Target, a DUF2314 domain-containing protein from Candidatus Magasanikbacteria (possibly one domain of it): MSIPSFQNDHFELNDGEAIHQESPTTFYMPPIEARKNLKAGDLVKLIFRMKEKSSDEISVERMWVIVDRKEGEEYVGKLDNDPVGDVYLKAGDEVRFEPRHVIQIDKK

Starting nanobody: QVQLVESGGGLVQAGGSLRLSCAASGFTYPIDVMAWYRQAPGKEREWVAAISTFDGRTKYADSVKGRFTISRDNAKNTVYLQMNSLKPEDTAVYYCYVYSKGEYWGQGTQVTVSA

Backbone model:
Amino acid sequence: MSIPSFQNDHFELNDGEAIHQESPTTFYMPPIEARKNLKAGDLVKLIFRMKEKSSDEISVERMWVIVDRKEGEEYVGKLDNDPVGDVYLKAGDEVRFEPRHVIQIDKK
Amino acid sequence: QVQLVESGGGLVQAGGSLRLSCAASGFTYPIDVMAWYRQAPGKEREWVAAISTFDGRTKYADSVKGRFTISRDNAKNTVYLQMNSLKPEDTAVYYCYVYSKGEYWGQGTQVTVSA
Repeated sequence: MSIPSFQNDHFELNDGEAIHQESPTTFYMPPIEARKNLKAGDLVKLIFRMKEKSSDEISVERMWVIVDRKEGEEYVGKLDNDPVGDVYLKAGDEVRFEPRHVIQIDKK
Repeated sequence: QVQLVESGGGLVQAGGSLRLSCAASGFTYPIDVMAWYRQAPGKEREWVAAISTFDGRTKYADSVKGRFTISRDNAKNTVYLQMNSLKPEDTAVYYCYVYSKGEYWGQGTQVTVSA
């Protein structure tokens, strides 16, 4: 399992650090230390870009993921809720991500 | 406390128009998605339209594309569904939906389209 990308997957994640660099006064990011120190059971918000089933359009949603574990510099978690609309991703699907993808944290 | 207040439902002749509104208040976490679902008698609830709050992008079920428009008043956390060219098949209870670290549903508003 790898960081999701459209090359291999029906979805990918936006890089929150890159978005923050483009719009530093309007796009919030949690501190890097918090993003690197996530534990199992923490909730994180990621930005999902998803291929639609019946069109060439990309659906973009900010959704929560429950952290399961850390593997090296990456995290594995599970999507907490179904996306809205006609996409393949579902609640419970595994998501691998990095600190750069984390735009909000809700600690347990 | 969280409230979703729906309005705008009613009876209309086929070919007519209605505009639904849903005012959202009391949310502690940012609202990420606002949407409309509907449920006709004897059928499962189905998604109709959605709007993403961070970029305003919209998406629609195939059955309503070109006829329905979802929009949002950013200042008031209010979502609208403009329904044009209504058909008897659009008859249903329409539910406001909000995603904000969890799912929230309105009580529903009846839309009835007569021939």

The site spans strands and loops of the target. The strands present hydrophobic side chains such as L43, M63 and W64 alongside charged K45, E61 and R62. The loops supply N81, V84, G85 and several acids, including D106. The nanobody meets this surface with all three of its binding loops (CDR1, CDR2 and CDR3) and with framework residue W47.

Residues are numbered sequentially along each chain, not by an antibody scheme. Each mutant is made from, and compared with, the best design so far, called the parent. All structures and outcomes here are computed: a predicted interface score decides each comparison, and nothing is measured.

## Mutant 1: position 50

What does A50→Y, in CDR2, do to the starting design?

Predicted binding is far weaker. The alanine only grazes target V84, and with tyrosine the model cannot place the nanobody confidently. A light contact need not mean there is room to spare, and the large ring probably crowds the interface. The starting design remains the parent.

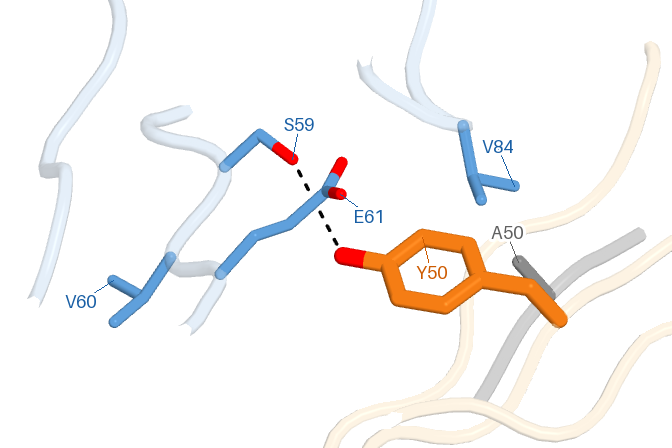
A50→Y near target S59, V60, E61 and V84, with the old side chain gray, the new one orange and target residues blue. Each close-up shows one of several predicted models, with close polar atoms joined by dashes; the text counts only contacts that most of the models share.

## Mutant 2: position 29

How does Y29→V, in CDR1, compare with the parent?

It ranks worse. The tyrosine rests against target W64 and D106 and hydrogen bonds to the aspartate, whereas the mutant has no reliable pose. Valine is shorter and cannot make a side-chain hydrogen bond, so lost reach and lost polarity may both contribute. Y29 stays.

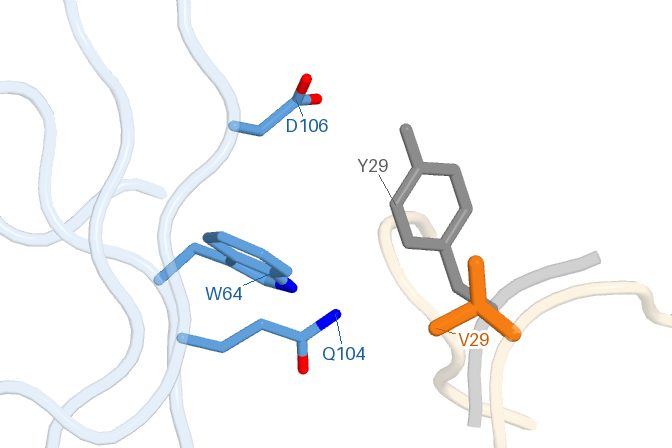
Y29→V overlaid on the parent's pose, with target W64, Q104 and D106.

## Mutant 3: position 57

What follows from the charge reversal R57→E in CDR2?

The mutant is predicted to bind worse. The arginine merely brushes target I58, yet the pose becomes uncertain with glutamate. So faint a contact does not explain the loss. The parent keeps R57.

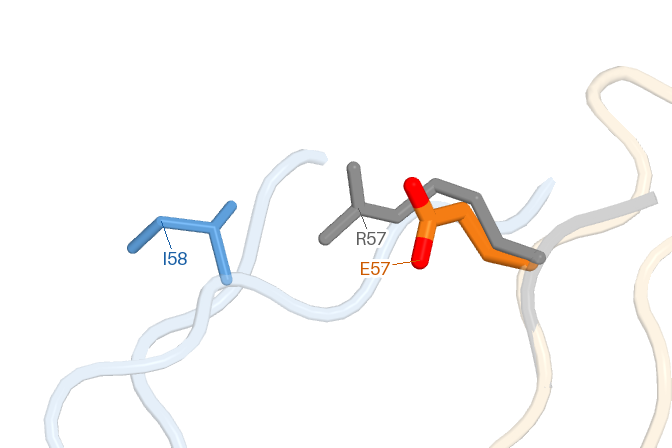
R57→E overlaid on the parent's pose, beside target I58.

## Mutant 4: position 32

How does the nanobody fare with D32→I in CDR1?

The mutation is predicted to diminish binding sharply. The aspartate forms a salt bridge with target K45, and the mutant yields no dependable complex. Isoleucine puts a branched hydrocarbon where the lysine had a negative partner, which suggests that this charge pair helps anchor CDR1. D32 is retained.

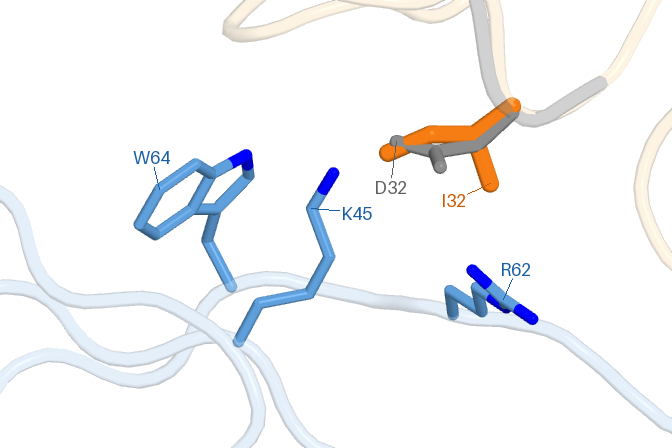
D32→I overlaid on the parent's pose, with target K45, R62 and W64.

## Mutant 5: position 54

What is the effect of F54→K in CDR2?

This mutant is far inferior by the score. The phenylalanine lies against target V60 and R62, while the lysine version cannot be docked with confidence. An aromatic face suits both a valine and the flat, positive end of an arginine. Lysine gives up that face and may be repelled by R62, and the mutation is dropped.

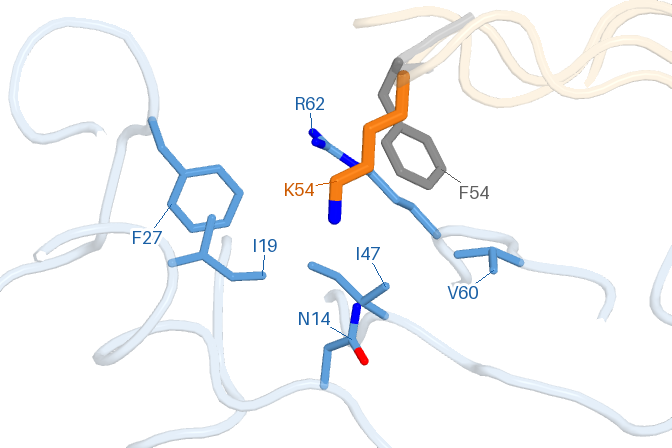
F54→K overlaid on the parent's pose, with target residues including F27, V60 and R62.

## Mutant 6: position 57

How does R57→I, a hydrophobic replacement in CDR2, compare?

Predicted binding is weaker. Isoleucine might seem a natural neighbor for target I58, which the arginine only skims, but the model gives no trustworthy pose. As with glutamate, the contacts leave the cause open. The parent is unchanged.

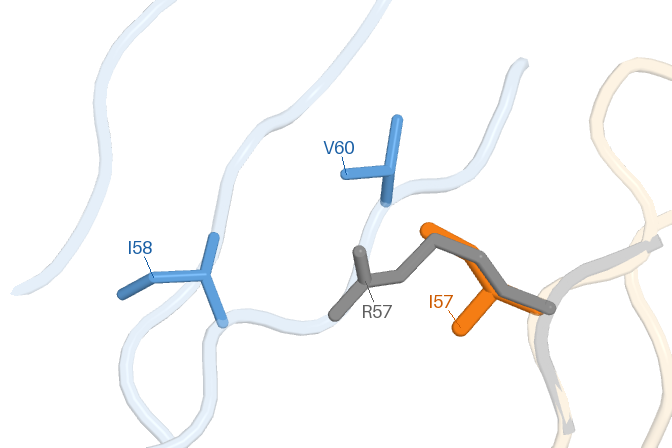
R57→I overlaid on the parent's pose, with target I58 and V60.

## Mutant 7: position 102

What happens with G102→R in CDR3?

It is predicted to boost binding. Neither glycine nor arginine makes a lasting contact with the target, so the contacts do not account for the gain. Replacing a flexible glycine may steady the loop, or the positive charge may suit the nearby acidic surface. This mutant becomes the parent.

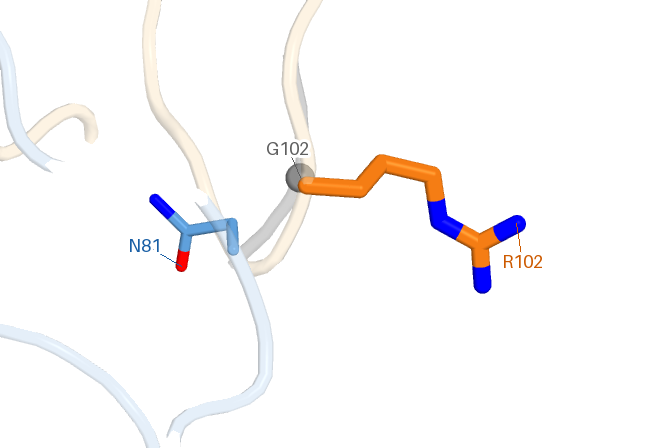
G102→R near target N81.

## Mutant 8: position 59

What does K59→L, in CDR2, do to this parent?

It ranks far worse. In the parent the lysine forms salt bridges with target E52 and E57, and with leucine the pose is unresolved. Leucine keeps some hydrocarbon bulk but offers these acids nothing, so the missing charge is a likely cause. K59 stays.

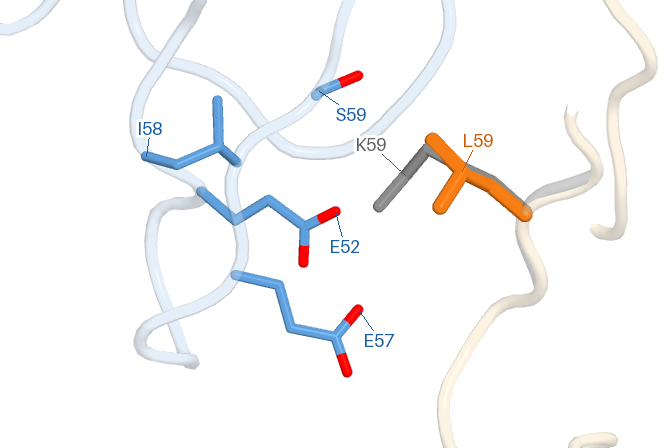
K59→L overlaid on the parent's pose, with target E52, E57, I58 and S59.

## Mutant 9: position 59

And what about K59→N, a polar replacement at the same place?

Predicted binding is again far weaker, with no convincing placement of the nanobody. Asparagine can hydrogen bond, but it is short and neutral and cannot reproduce the salt bridges to target E52 and E57. Taken with leucine, this points to a need for lysine's charge, its reach or both. The parent stands.

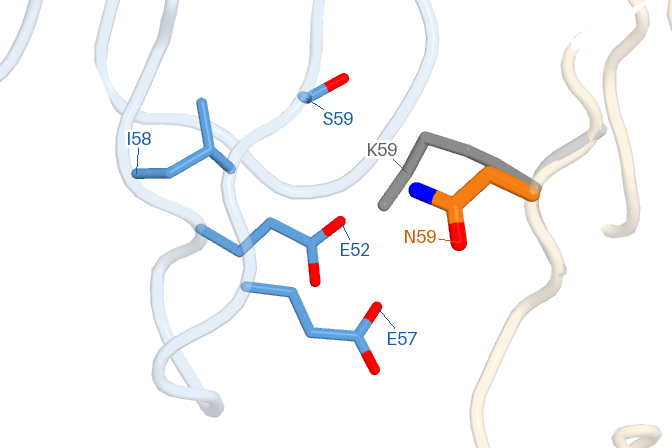
K59→N overlaid on the parent's pose, with target E52, E57, I58 and S59.

## Mutant 10: positions 54, 57 and 103

How does F54→W + R57→D + E103→Q, spanning CDR2 and CDR3, fare?

The combination is superior by the score. Binder F54 lies against target F27 and R62 in the parent, and W54 keeps only the R62 contact. Position 57 goes from grazing target V60 to having no persistent partner, while Q103 rests on target N81 just as E103 does. Elsewhere, binder Y37 gains a contact with target V84 and binder W47 loses one.

Tryptophan's broad ring may suit the arginine, and glutamine removes a negative charge near target D80 and D82, but no mutation can be credited alone. The result does show that R57 is replaceable in this setting, even by an acid. All three mutations are carried forward.

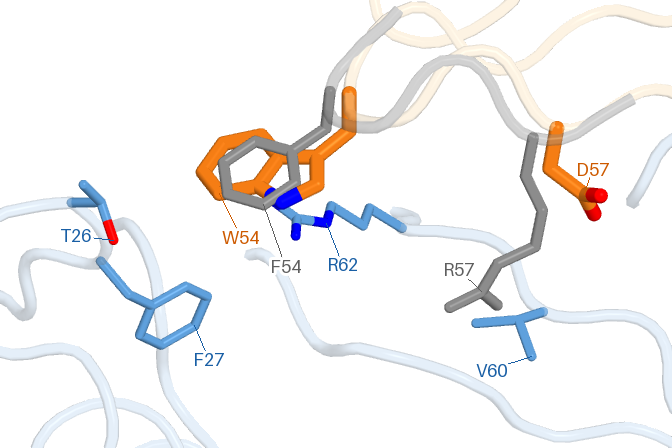
F54→W and R57→D with target T26, F27, V60 and R62.

## Mutant 11: position 30

What comes of P30→E in CDR1?

The mutant is predicted to bind better. Proline makes only glancing contact with target Q104, whereas glutamate forms a salt bridge with target K45, the lysine that pairs with binder D32 in the starting design. The added charge pair plausibly outweighs the contact lost between binder V33 and target E61. E30 joins the parent.

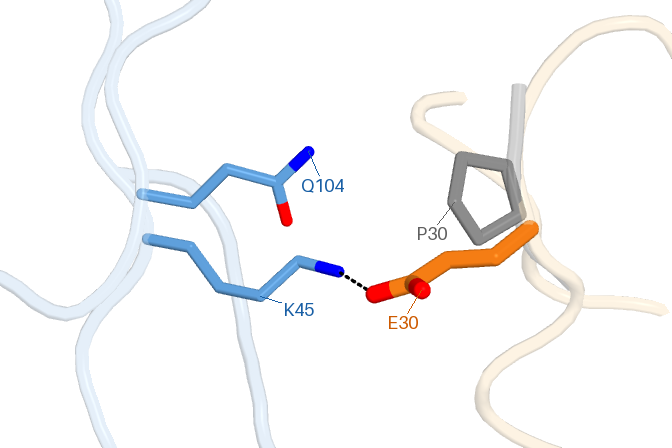
P30→E with target K45 and Q104.

## Mutant 12: position 101

How does K101→Y, in CDR3, compare with the parent?

It ranks worse. The lysine lies along target L43 and W64, forms a salt bridge with D106 and makes a backbone hydrogen bond to N81. Tyrosine keeps the packing and the backbone bond, leans on D106, and hydrogen bonds to target D106 and K108. Elsewhere, binder K59 settles against target S59 and binder Y37 leaves target V84.

The new hydrogen bonds apparently do not make up for the lost salt bridge. K101 is kept.

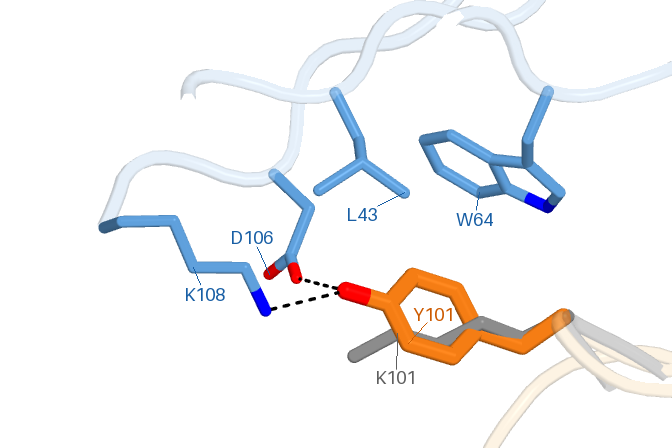
K101→Y with target L43, W64, D106 and K108.

## Mutant 13: positions 59, 97 and 99

What is the result of K59→T + Y97→I + Y99→F, in CDR2 and CDR3?

Predicted binding is far weaker, and the model finds no firm pose. In this parent, binder K59 only brushes target S59, and binder Y97 sits against target V84. Binder Y99 covers target M63, W64 and N81 and hydrogen bonds to the W64 backbone.

The mutations remove a charge, an aromatic ring and a hydroxyl at once. Earlier losses at position 59 make threonine a suspect, but the blame cannot be divided. None of them is adopted.

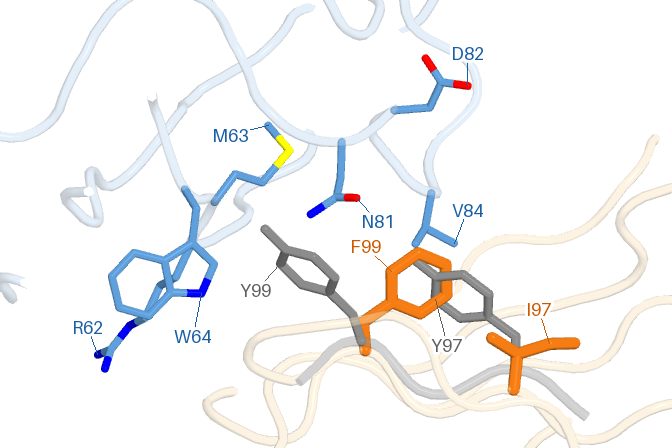
Y97→I and Y99→F with target R62, M63, W64, N81, D82 and V84.

## Mutant 14: position 103

What does Q103→N, in CDR3, change?

The mutant ranks about the same. Glutamine rests on target N81 and hydrogen bonds to the backbone of D82. Asparagine, one carbon shorter, loses that bond and hardly reaches N81, so these contacts seem to contribute little. With no gain, the parent keeps Q103.

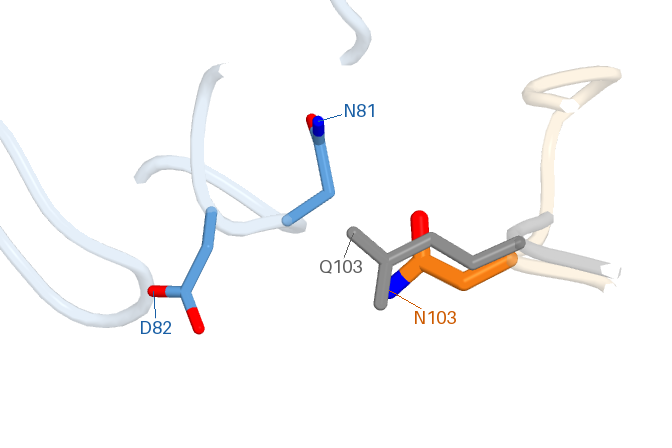
Q103→N with target N81 and D82.

## Mutant 15: position 35

How does the design respond to A35→H in CDR1?

The mutation is predicted to diminish binding greatly. The alanine has no consistent target contact, yet histidine leaves the pose in doubt. No lost contact explains this, though the ring may crowd neighboring binder side chains or block the approach of target V84. A35 stays.

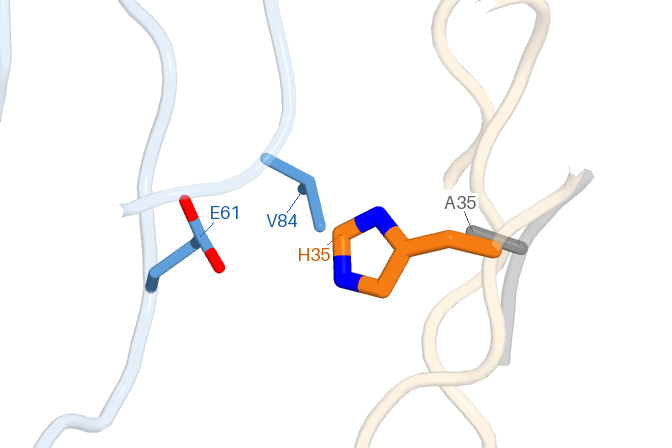
A35→H overlaid on the parent's pose, with target E61 and V84.

## Mutant 16: position 101

Where does K101→M, in CDR3, stand against the parent?

It is inferior by the score. Methionine preserves lysine's packing against target L43 and W64 and its backbone hydrogen bond to N81. It also touches target D106 but cannot form the salt bridge. Because methionine resembles an uncharged lysine, this strengthens the inference from tyrosine that the positive charge matters. The parent retains K101.

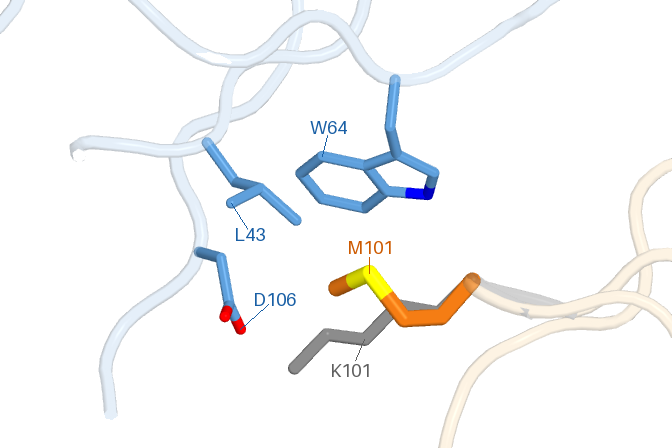
K101→M with target L43, W64 and D106.

## Mutant 17: position 50

What is the effect of A50→S in CDR2?

Predicted binding is stronger. Alanine in this parent sits against target V84, and serine does the same. No new hydrogen bond to the target appears, so the contacts do not reveal the source of the gain. Serine is probably small enough to fit where tyrosine is not, and it is carried forward.

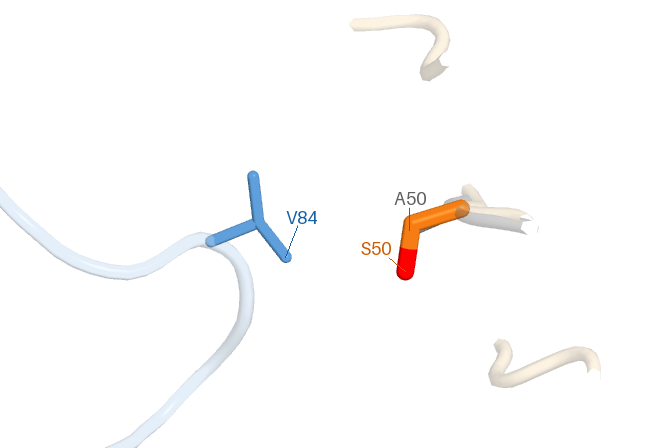
A50→S beside target V84.

## The best design

The best design carries P30→E + A50→S + F54→W + R57→D + G102→R + E103→Q. It ranks far better than the start, and its interface is predicted with confidence.

Its sequence: QVQLVESGGGLVQAGGSLRLSCAASGFTYEIDVMAWYRQAPGKEREWVASISTWDGDTKYADSVKGRFTISRDNAKNTVYLQMNSLKPEDTAVYYCYVYSKRQYWGQGTQVTVSA

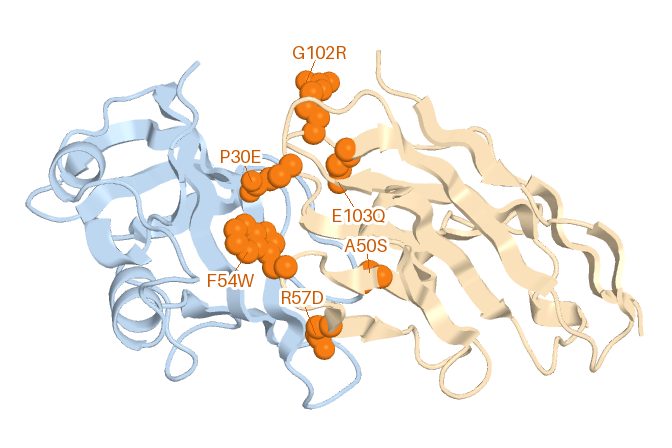
The final complex, with the target pale blue, the binder pale orange and the side chains that differ from the start as orange spheres.

## What this target wants

The predictions favor complementary charges: acids at binder positions 30 and 32 for target K45, lysine at 59 for target E52 and E57, and lysine at 101 for target D106. The partners of K59 shift between models, so its exact pairing is less certain than the preference for it.

They also favor aromatic side chains, with tyrosine at 29 bonding to target D106 and phenylalanine or tryptophan at 54 against target R62. Binder Y99 covers target M63, W64 and N81, while binder V33, S50 and Y97 gather around target V84. The two CDR3 tyrosines are never changed alone, so their individual importance is unproven.

Small residues are preferred at 35 and 50, with serine the best tried at 50. Arginine is favored over glycine at 102 without a steady contact, either glutamine or asparagine serves at 103, and position 57 follows no clear rule. The changes to avoid, by these predictions, are rings at 35 or 50, valine at 29, lysine at 54, and neutral replacements for D32, K59 or K101, even ones that add contacts.